# Designing a nanobody against an MBL fold metallo-hydrolase

The target is an MBL fold metallo-hydrolase from Clostridiaceae.

Target sequence: MKIEKLVLGGYMENCYVVYDETSLNGFIVDPGDEGKLIENFLDKNKINLQFILLTHGHIDHVGASDFISESFNAPVYISKKDMEYINRGEMVFGTIKEPDYYLNEGDIIDFNGKEIKVIETPGHSAGHVSFLMDNHLFSGDVLFERSIGRFDLPGGDYNTLIETIKNKIIVLPDDTIVYTGHGNITTVGREKNSNPFLR

Starting nanobody, numbered sequentially along the chain: QVQLVQSGGGLVQAGGSLRLSCAASVRNVTVNAMGWYRQAPGKQRELVADIIGGRYTLYADSGKGRFTISRDNAKNTVYLQMNRLKPEDTAVYYCHASKAYSDAPLAWGQGTQVTVSS

The predicted pose of the binder on its target:
Amino acid sequence: MKIEKLVLGGYMENCYVVYDETSLNGFIVDPGDEGKLIENFLDKNKINLQFILLTHGHIDHVGASDFISESFNAPVYISKKDMEYINRGEMVFGTIKEPDYYLNEGDIIDFNGKEIKVIETPGHSAGHVSFLMDNHLFSGDVLFERSIGRFDLPGGDYNTLIETIKNKIIVLPDDTIVYTGHGNITTVGREKNSNPFLR
Amino acid sequence: QVQLVQSGGGLVQAGGSLRLSCAASVRNVTVNAMGWYRQAPGKQRELVADIIGGRYTLYADSGKGRFTISRDNAKNTVYLQMNRLKPEDTAVYYCHASKAYSDAPLAWGQGTQVTVSS
């Protein structure tokens, strides 16, 4: 199992490509920009793209979703609430076609016999979700290395974001790896002990 | 860490121009994103413009084509040039700074009143 980080676009957004080296089945989290670069990576590694997971509807996370979905005939998953912000044209939200599936708290997505658990993690956006597979958490823009996501864009809220992190994220095992939407990866244990926003 | 001091603003007739300034004092942290929000009475604070990495700019629709954000890296100062001002632009304007665009702000400026009379 490989997890590859592609840093994309002017926002320096982290796109994650997760694939099994034997079957070459894979999925992608937040193909935010540079669709051609992502396409070339998927083609070069002969990845059989199974689906696209979107943590939230901001432009820097969804910007290549349609391109990749159409190129690889891969279904797109996003929360209904963030899709509503997209449809209204809210500031900093992107544009995507109608998704194939809407995500809800506790949903399970099968990937090669492993379970991807969907966790609703609002606060950065109203419909933000995170994806947990084994000890790998794809947390989008909720928790960062020694920081947290901004909460001042449409649908954002500081108190909600702090409650989300305390009640849903740092309650996970300390060795949970946090694959962030921007910047460096971290762990639950590291941020629980040292994150200045969680004091 | 980061302290932001704003200047500029004031009262102007509709159609006029103002230039806002925000000087940053930075210690032991890298600031890659700076920008401006505004808050009109009875309304939520809204994004006006951001500058990322000193060159990548984002504008809210309300000021697009009329407002220009820029940054003087040597002075660690961000500017908002506001042209063709409308009464609807009346608000308190706040500068902000963060490590990166998607991060929570490290600091906010004290606020600068802009009042545009009809």

All structures and binding effects here come from computation rather than measurement.

## CDR3 and CDR2 position 56

Problem: Is a gain, a loss or no change in binding predicted from the nanobody mutations Y101E+S102N?

Solution: A loss. In the starting design, Y101 rests against target Y11, S102 hydrogen-bonds to target D141 and H182, and both use their backbones to hold target R150. The mutant cannot be placed reliably, and either mutation could be responsible.

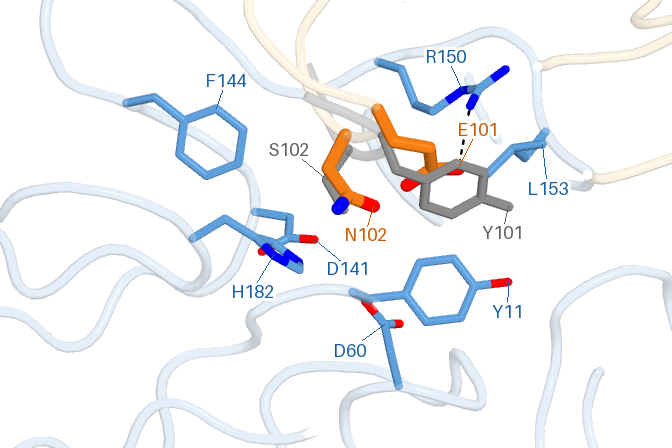
Y101E+S102N near target Y11, D141, R150 and H182, with old side chains gray, new ones orange and target residues blue. Dashes in these pictures mark polar contacts in a single prediction; the discussion ignores those that don't recur across predictions.

Problem: Does Y56I+D103N+P105G strengthen or weaken the modelled complex?

Solution: It weakens it. Originally, Y56 touches target Y11, D103 lies against target F144 and hydrogen-bonds to S147, and P105 has no lasting contact. Removing a ring, a charge and proline's rigidity together leaves the pose uncertain and the causes inseparable.

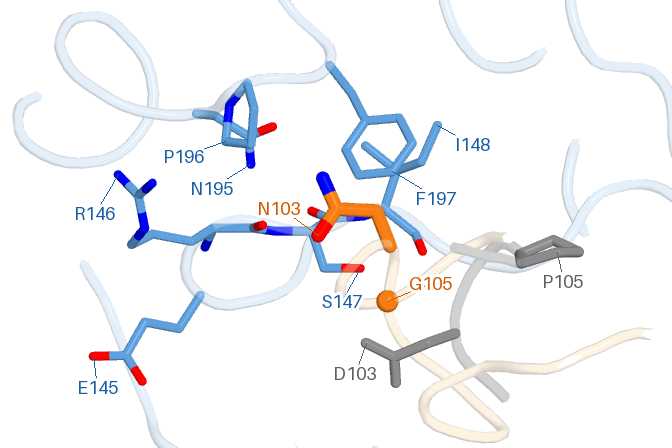
D103N+P105G, overlaid on the earlier pose, near target S147, I148 and F197.

Problem: Is the target predicted to be bound less tightly after Y101T?

Solution: Yes, less tightly. No dependable pose emerges. Threonine keeps a hydroxyl but is short and branched, so it probably cannot replace the tyrosine ring against target Y11.

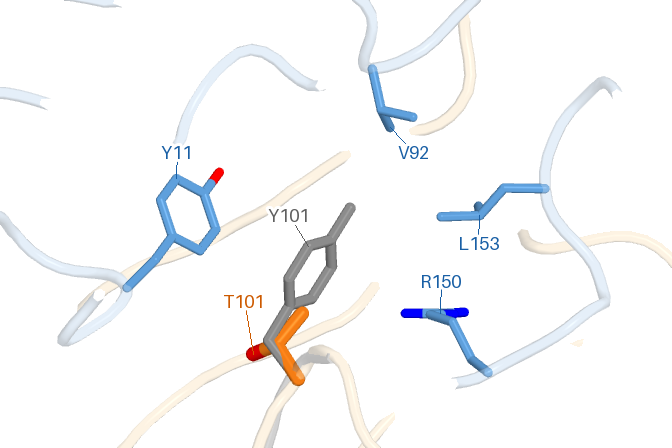
Y101T beside target Y11, V92 and R150.

Problem: Is computed binding worse or better with Y56L+D103Y+A104E?

Solution: Much worse, with no settled pose. A104 nestles against target I148, F151 and F197, a hydrophobic patch where a charge is plausibly unwelcome. However, the contacts of Y56 and D103 are also at stake.

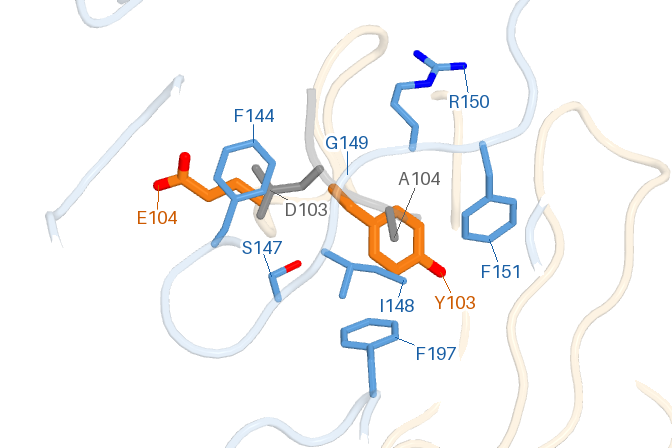
D103Y+A104E among target F144, S147, I148, F151 and F197.

Problem: Would the P105L mutant be expected to bind less well than the running best?

Solution: Yes, far weaker binding is predicted. P105 has no persistent target contact, so contacts do not explain why the pose becomes unreliable. Proline restricts the backbone and may hold CDR3 in shape.

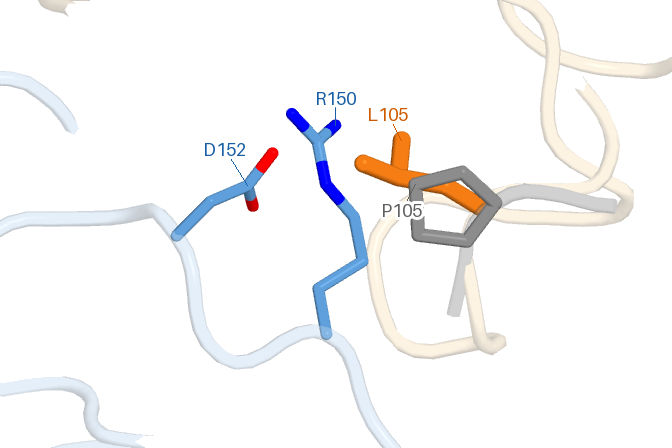
P105L near target R150 and D152.

Problem: Good or bad for predicted binding: Y56F+S102T?

Solution: Bad, and the mutant's placement is uncertain. Threonine's extra methyl may crowd the site where S102 meets target D141 and H182, though the hydroxyl removed from Y56 could also matter. The starting design remains the running best.

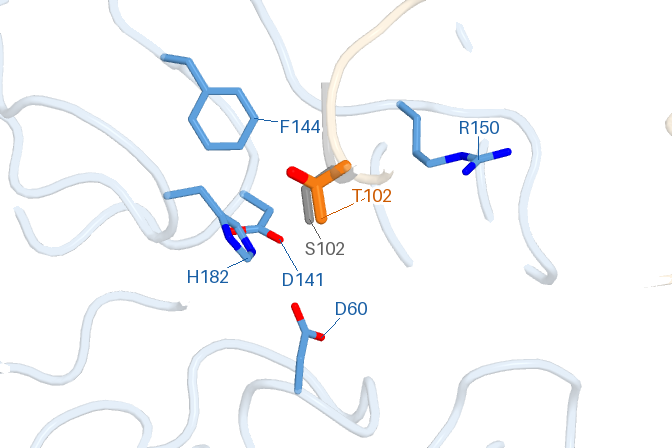
S102T beside target D141, F144, R150 and H182.

## The middle of CDR3 and the CDR2 strands

Problem: Is a gain, a loss or no change in binding expected from A100H?

Solution: A gain. Alanine makes no steady contact, whereas histidine reaches target H182 and G183. The ring apparently covers surface that a methyl cannot reach. This mutant becomes the running best.

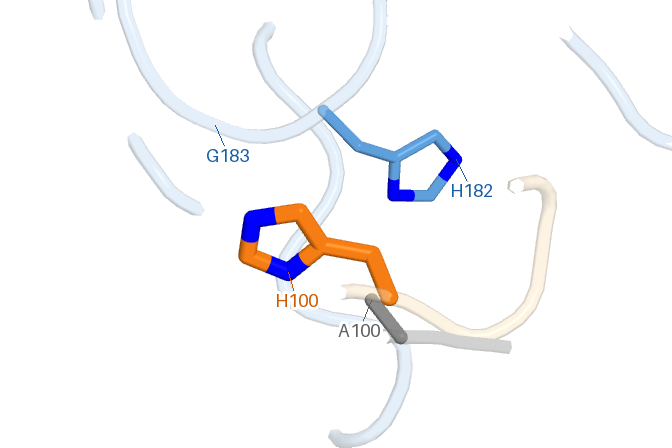
A100H beside target H182 and G183.

Problem: Does Y56F+D103K strengthen or weaken the predicted complex?

Solution: It weakens it. F56 touches target G10 as tyrosine did. K103 still meets target F144 but loses the hydrogen bond to S147, and S102 slips off F144. New hydrogen bonds from H100 to target H182 and the Y11 backbone do not compensate. The charge reversal is a plausible, unproven cause.

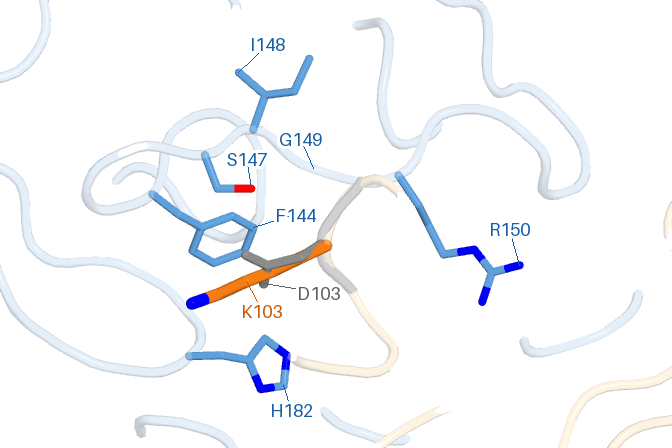
D103K near target F144, S147 and R150.

Problem: Is the target expected to be bound less tightly after L58R+K99S?

Solution: Yes, far less tightly, and no credible pose is found. In the running best, L58 contacts target V92, and K99 hydrogen-bonds to the backbone of target E145. Arginine puts a charge at a hydrophobic contact, while serine probably falls short of E145. Either could hurt.

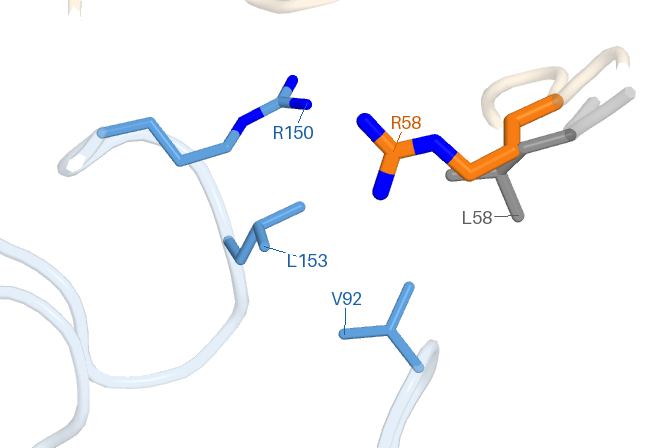
L58R near target V92, R150 and L153.

Problem: Is modelled binding worse or better with D50Q+Y56T?

Solution: Better. Q50 replaces a salt bridge to target R150 with a neutral hydrogen bond, and T56 touches target Y11 as well as G10. S102 also switches its hydrogen bond from target H182 to H124. The salt bridge thus seems dispensable, although neither mutation can take sole credit. Both carry forward.

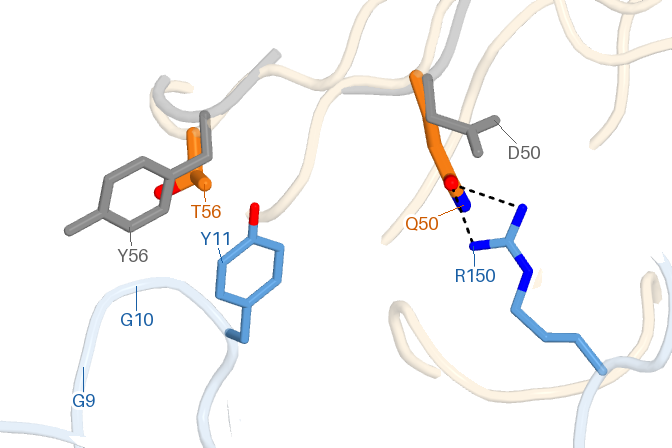
D50Q+Y56T near target G10, Y11 and R150.

## CDR3 along target F144 and F197

Problem: Would the T56Y+D103E+L106H mutant be expected to bind less well than the running best?

Solution: No, better binding is predicted. The restored Y56 keeps threonine's contacts, and E103 keeps aspartate's charge and its contacts with target F144 and S147. H106 only grazes target F197, where leucine made no steady contact.

Elsewhere, binder N32 gains contacts with target M12 and the G10 backbone. H100 trades target G183 for F144, and K99 loses its hydrogen bond to target E145. The gain may reflect this wider resettling, and all three mutations are kept.

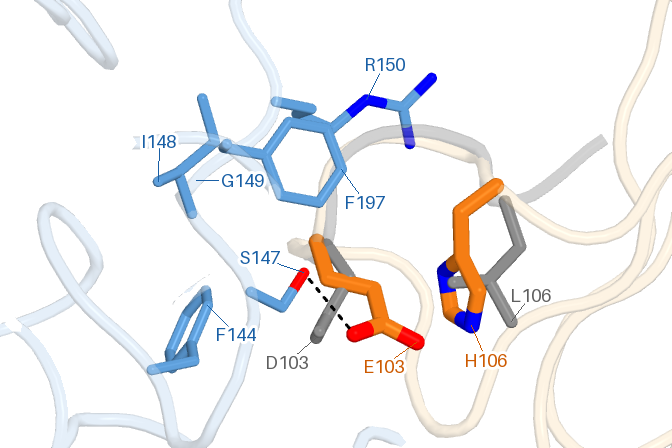
D103E+L106H near target F144, S147 and F197.

Problem: Good or bad for computed binding: H100F+A104W?

Solution: Good. F100 contacts target F144 and H182 just as histidine did. W104 preserves the backbone hydrogen bond to target I148 and, where alanine now touches only F197, also spreads over R150, F151 and D152.

S102 returns its hydrogen bond from target H124 to H182, though it and Y101 stop packing against H182. The broad indole surface is a likely contributor, but it is not tested alone. The pair joins the running best.

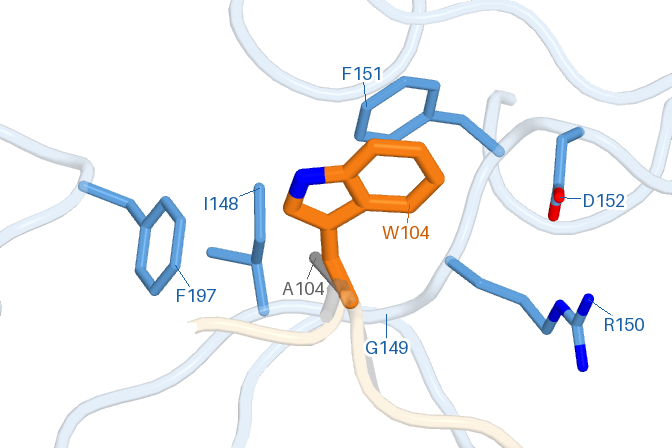
A104W among target I148, R150, F151, D152 and F197.

## The polar side chains of CDR3 and their surroundings

Problem: Is a gain, a loss or no change in binding predicted from Y101P?

Solution: A loss. Y101 by now packs against target Y11, D60 and V92 and hydrogen-bonds to D60. Proline keeps only Y11 and the backbone bond to target R150, suggesting that tyrosine's reach matters. Y56 also leaves target G10, and renewed packing of S102 on target H182 does not make up the difference.

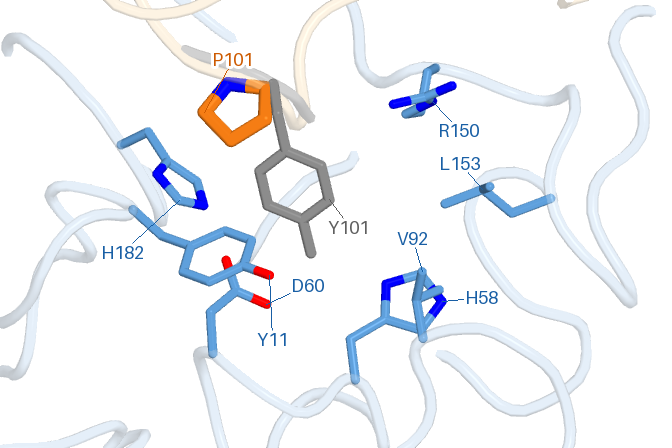
Y101P near target Y11, D60, V92 and R150.

Problem: Does E103R strengthen or weaken the computed complex?

Solution: It weakens it greatly, leaving no trustworthy pose. Glutamate lies on target F144 and hydrogen-bonds to S147. Arginine is bulkier and reverses the charge near target R150. A preference for an acid here would also fit the earlier mutants carrying asparagine, tyrosine or lysine.

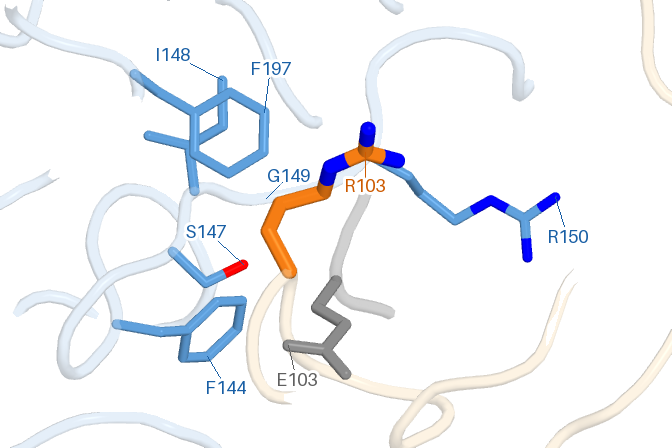
E103R, overlaid on the earlier pose, near target F144, S147 and R150.

Problem: Is the target predicted to be bound less tightly after K99M?

Solution: Yes, much less tightly, and the pose becomes doubtful. K99 now only brushes target E145, too little to explain such a loss. Its positive charge, absent from both methionine and the earlier serine, may matter near that acidic residue.

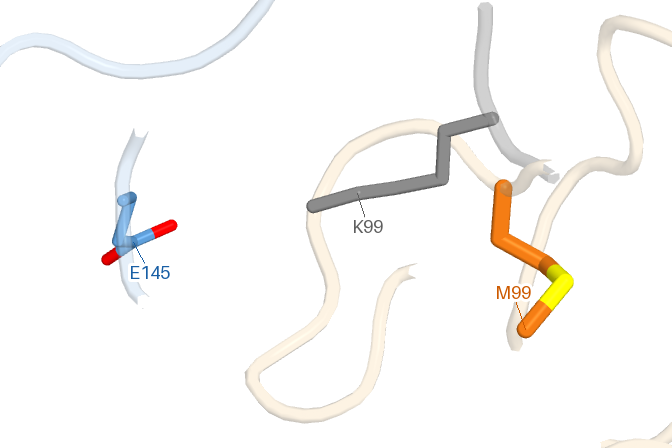
K99M, overlaid on the earlier pose, beside target E145.

Problem: Is expected binding worse or better with G53Y+Y101M?

Solution: Worse. G53 skims target G10, yet the much larger Y53 finds no stable contact. M101 retains target Y11 and the backbone bond to R150 but gives up D60 and V92, as proline did. Binder N32 also loses target M12. The missing Y101 contacts are a likely cause, though G53Y may contribute.

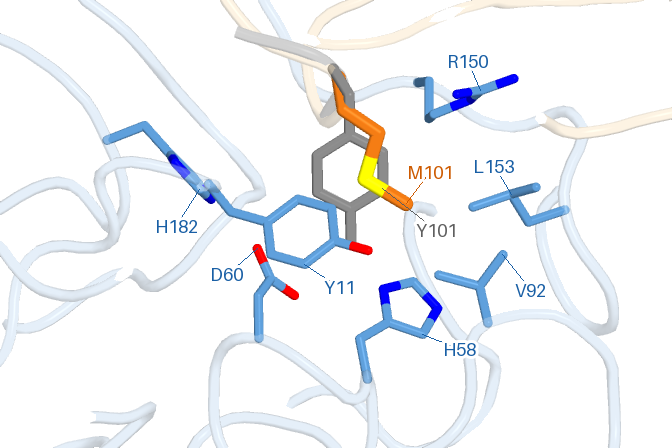
Y101M near target Y11, D60, V92 and R150.

## What the target wants from a binder

The best design overall is the H100F+A104W mutant, which differs from the start by D50Q+A100F+D103E+A104W+L106H. It is predicted to bind far better, with a confidently modelled interface.

Final sequence: QVQLVQSGGGLVQAGGSLRLSCAASVRNVTVNAMGWYRQAPGKQRELVAQIIGGRYTLYADSGKGRFTISRDNAKNTVYLQMNRLKPEDTAVYYCHASKFYSEWPHAWGQGTQVTVSS

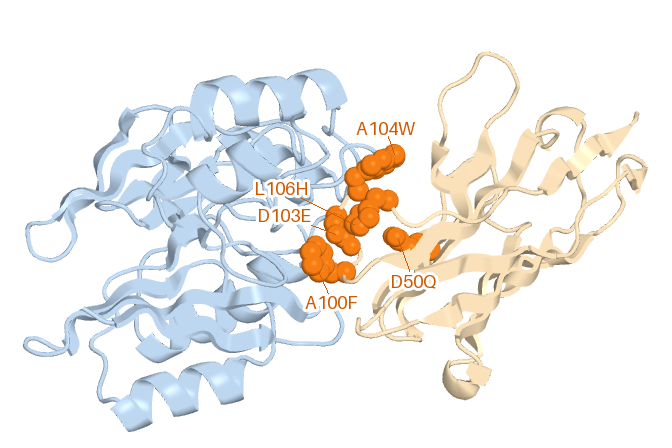
The final complex, with the target pale blue, the binder pale orange and side chains that differ from the start as orange spheres.

The predictions favor an interface carried by CDR3. Binder position 100 suits a ring against target F144 and H182, and 101 suits tyrosine, spanning target Y11, V92 and D60. Position 102 favors a small serine bonding to target D141 and H182, while 103 favors an acid beside target F144 and S147. Position 104 accommodates tryptophan against target F151 and F197. Backbone hydrogen bonds from this loop to target I148 and R150 anchor the arrangement.

Around it, binder Y37 and Q50 offer hydrogen bonds to target R150, with Y37 also holding D152. Binder N32, I52 and Y56 cover the target's G10–M12 stretch, and hydrophobic L58 meets target M91 and V92.

The predictions argue against replacing Y101, putting a positive charge at 103, or giving up K99 or P105, despite how little those two touch the target. Enlarging S102 and placing charges at 58 or 104 also look unfavorable, though these are only tested alongside other mutations.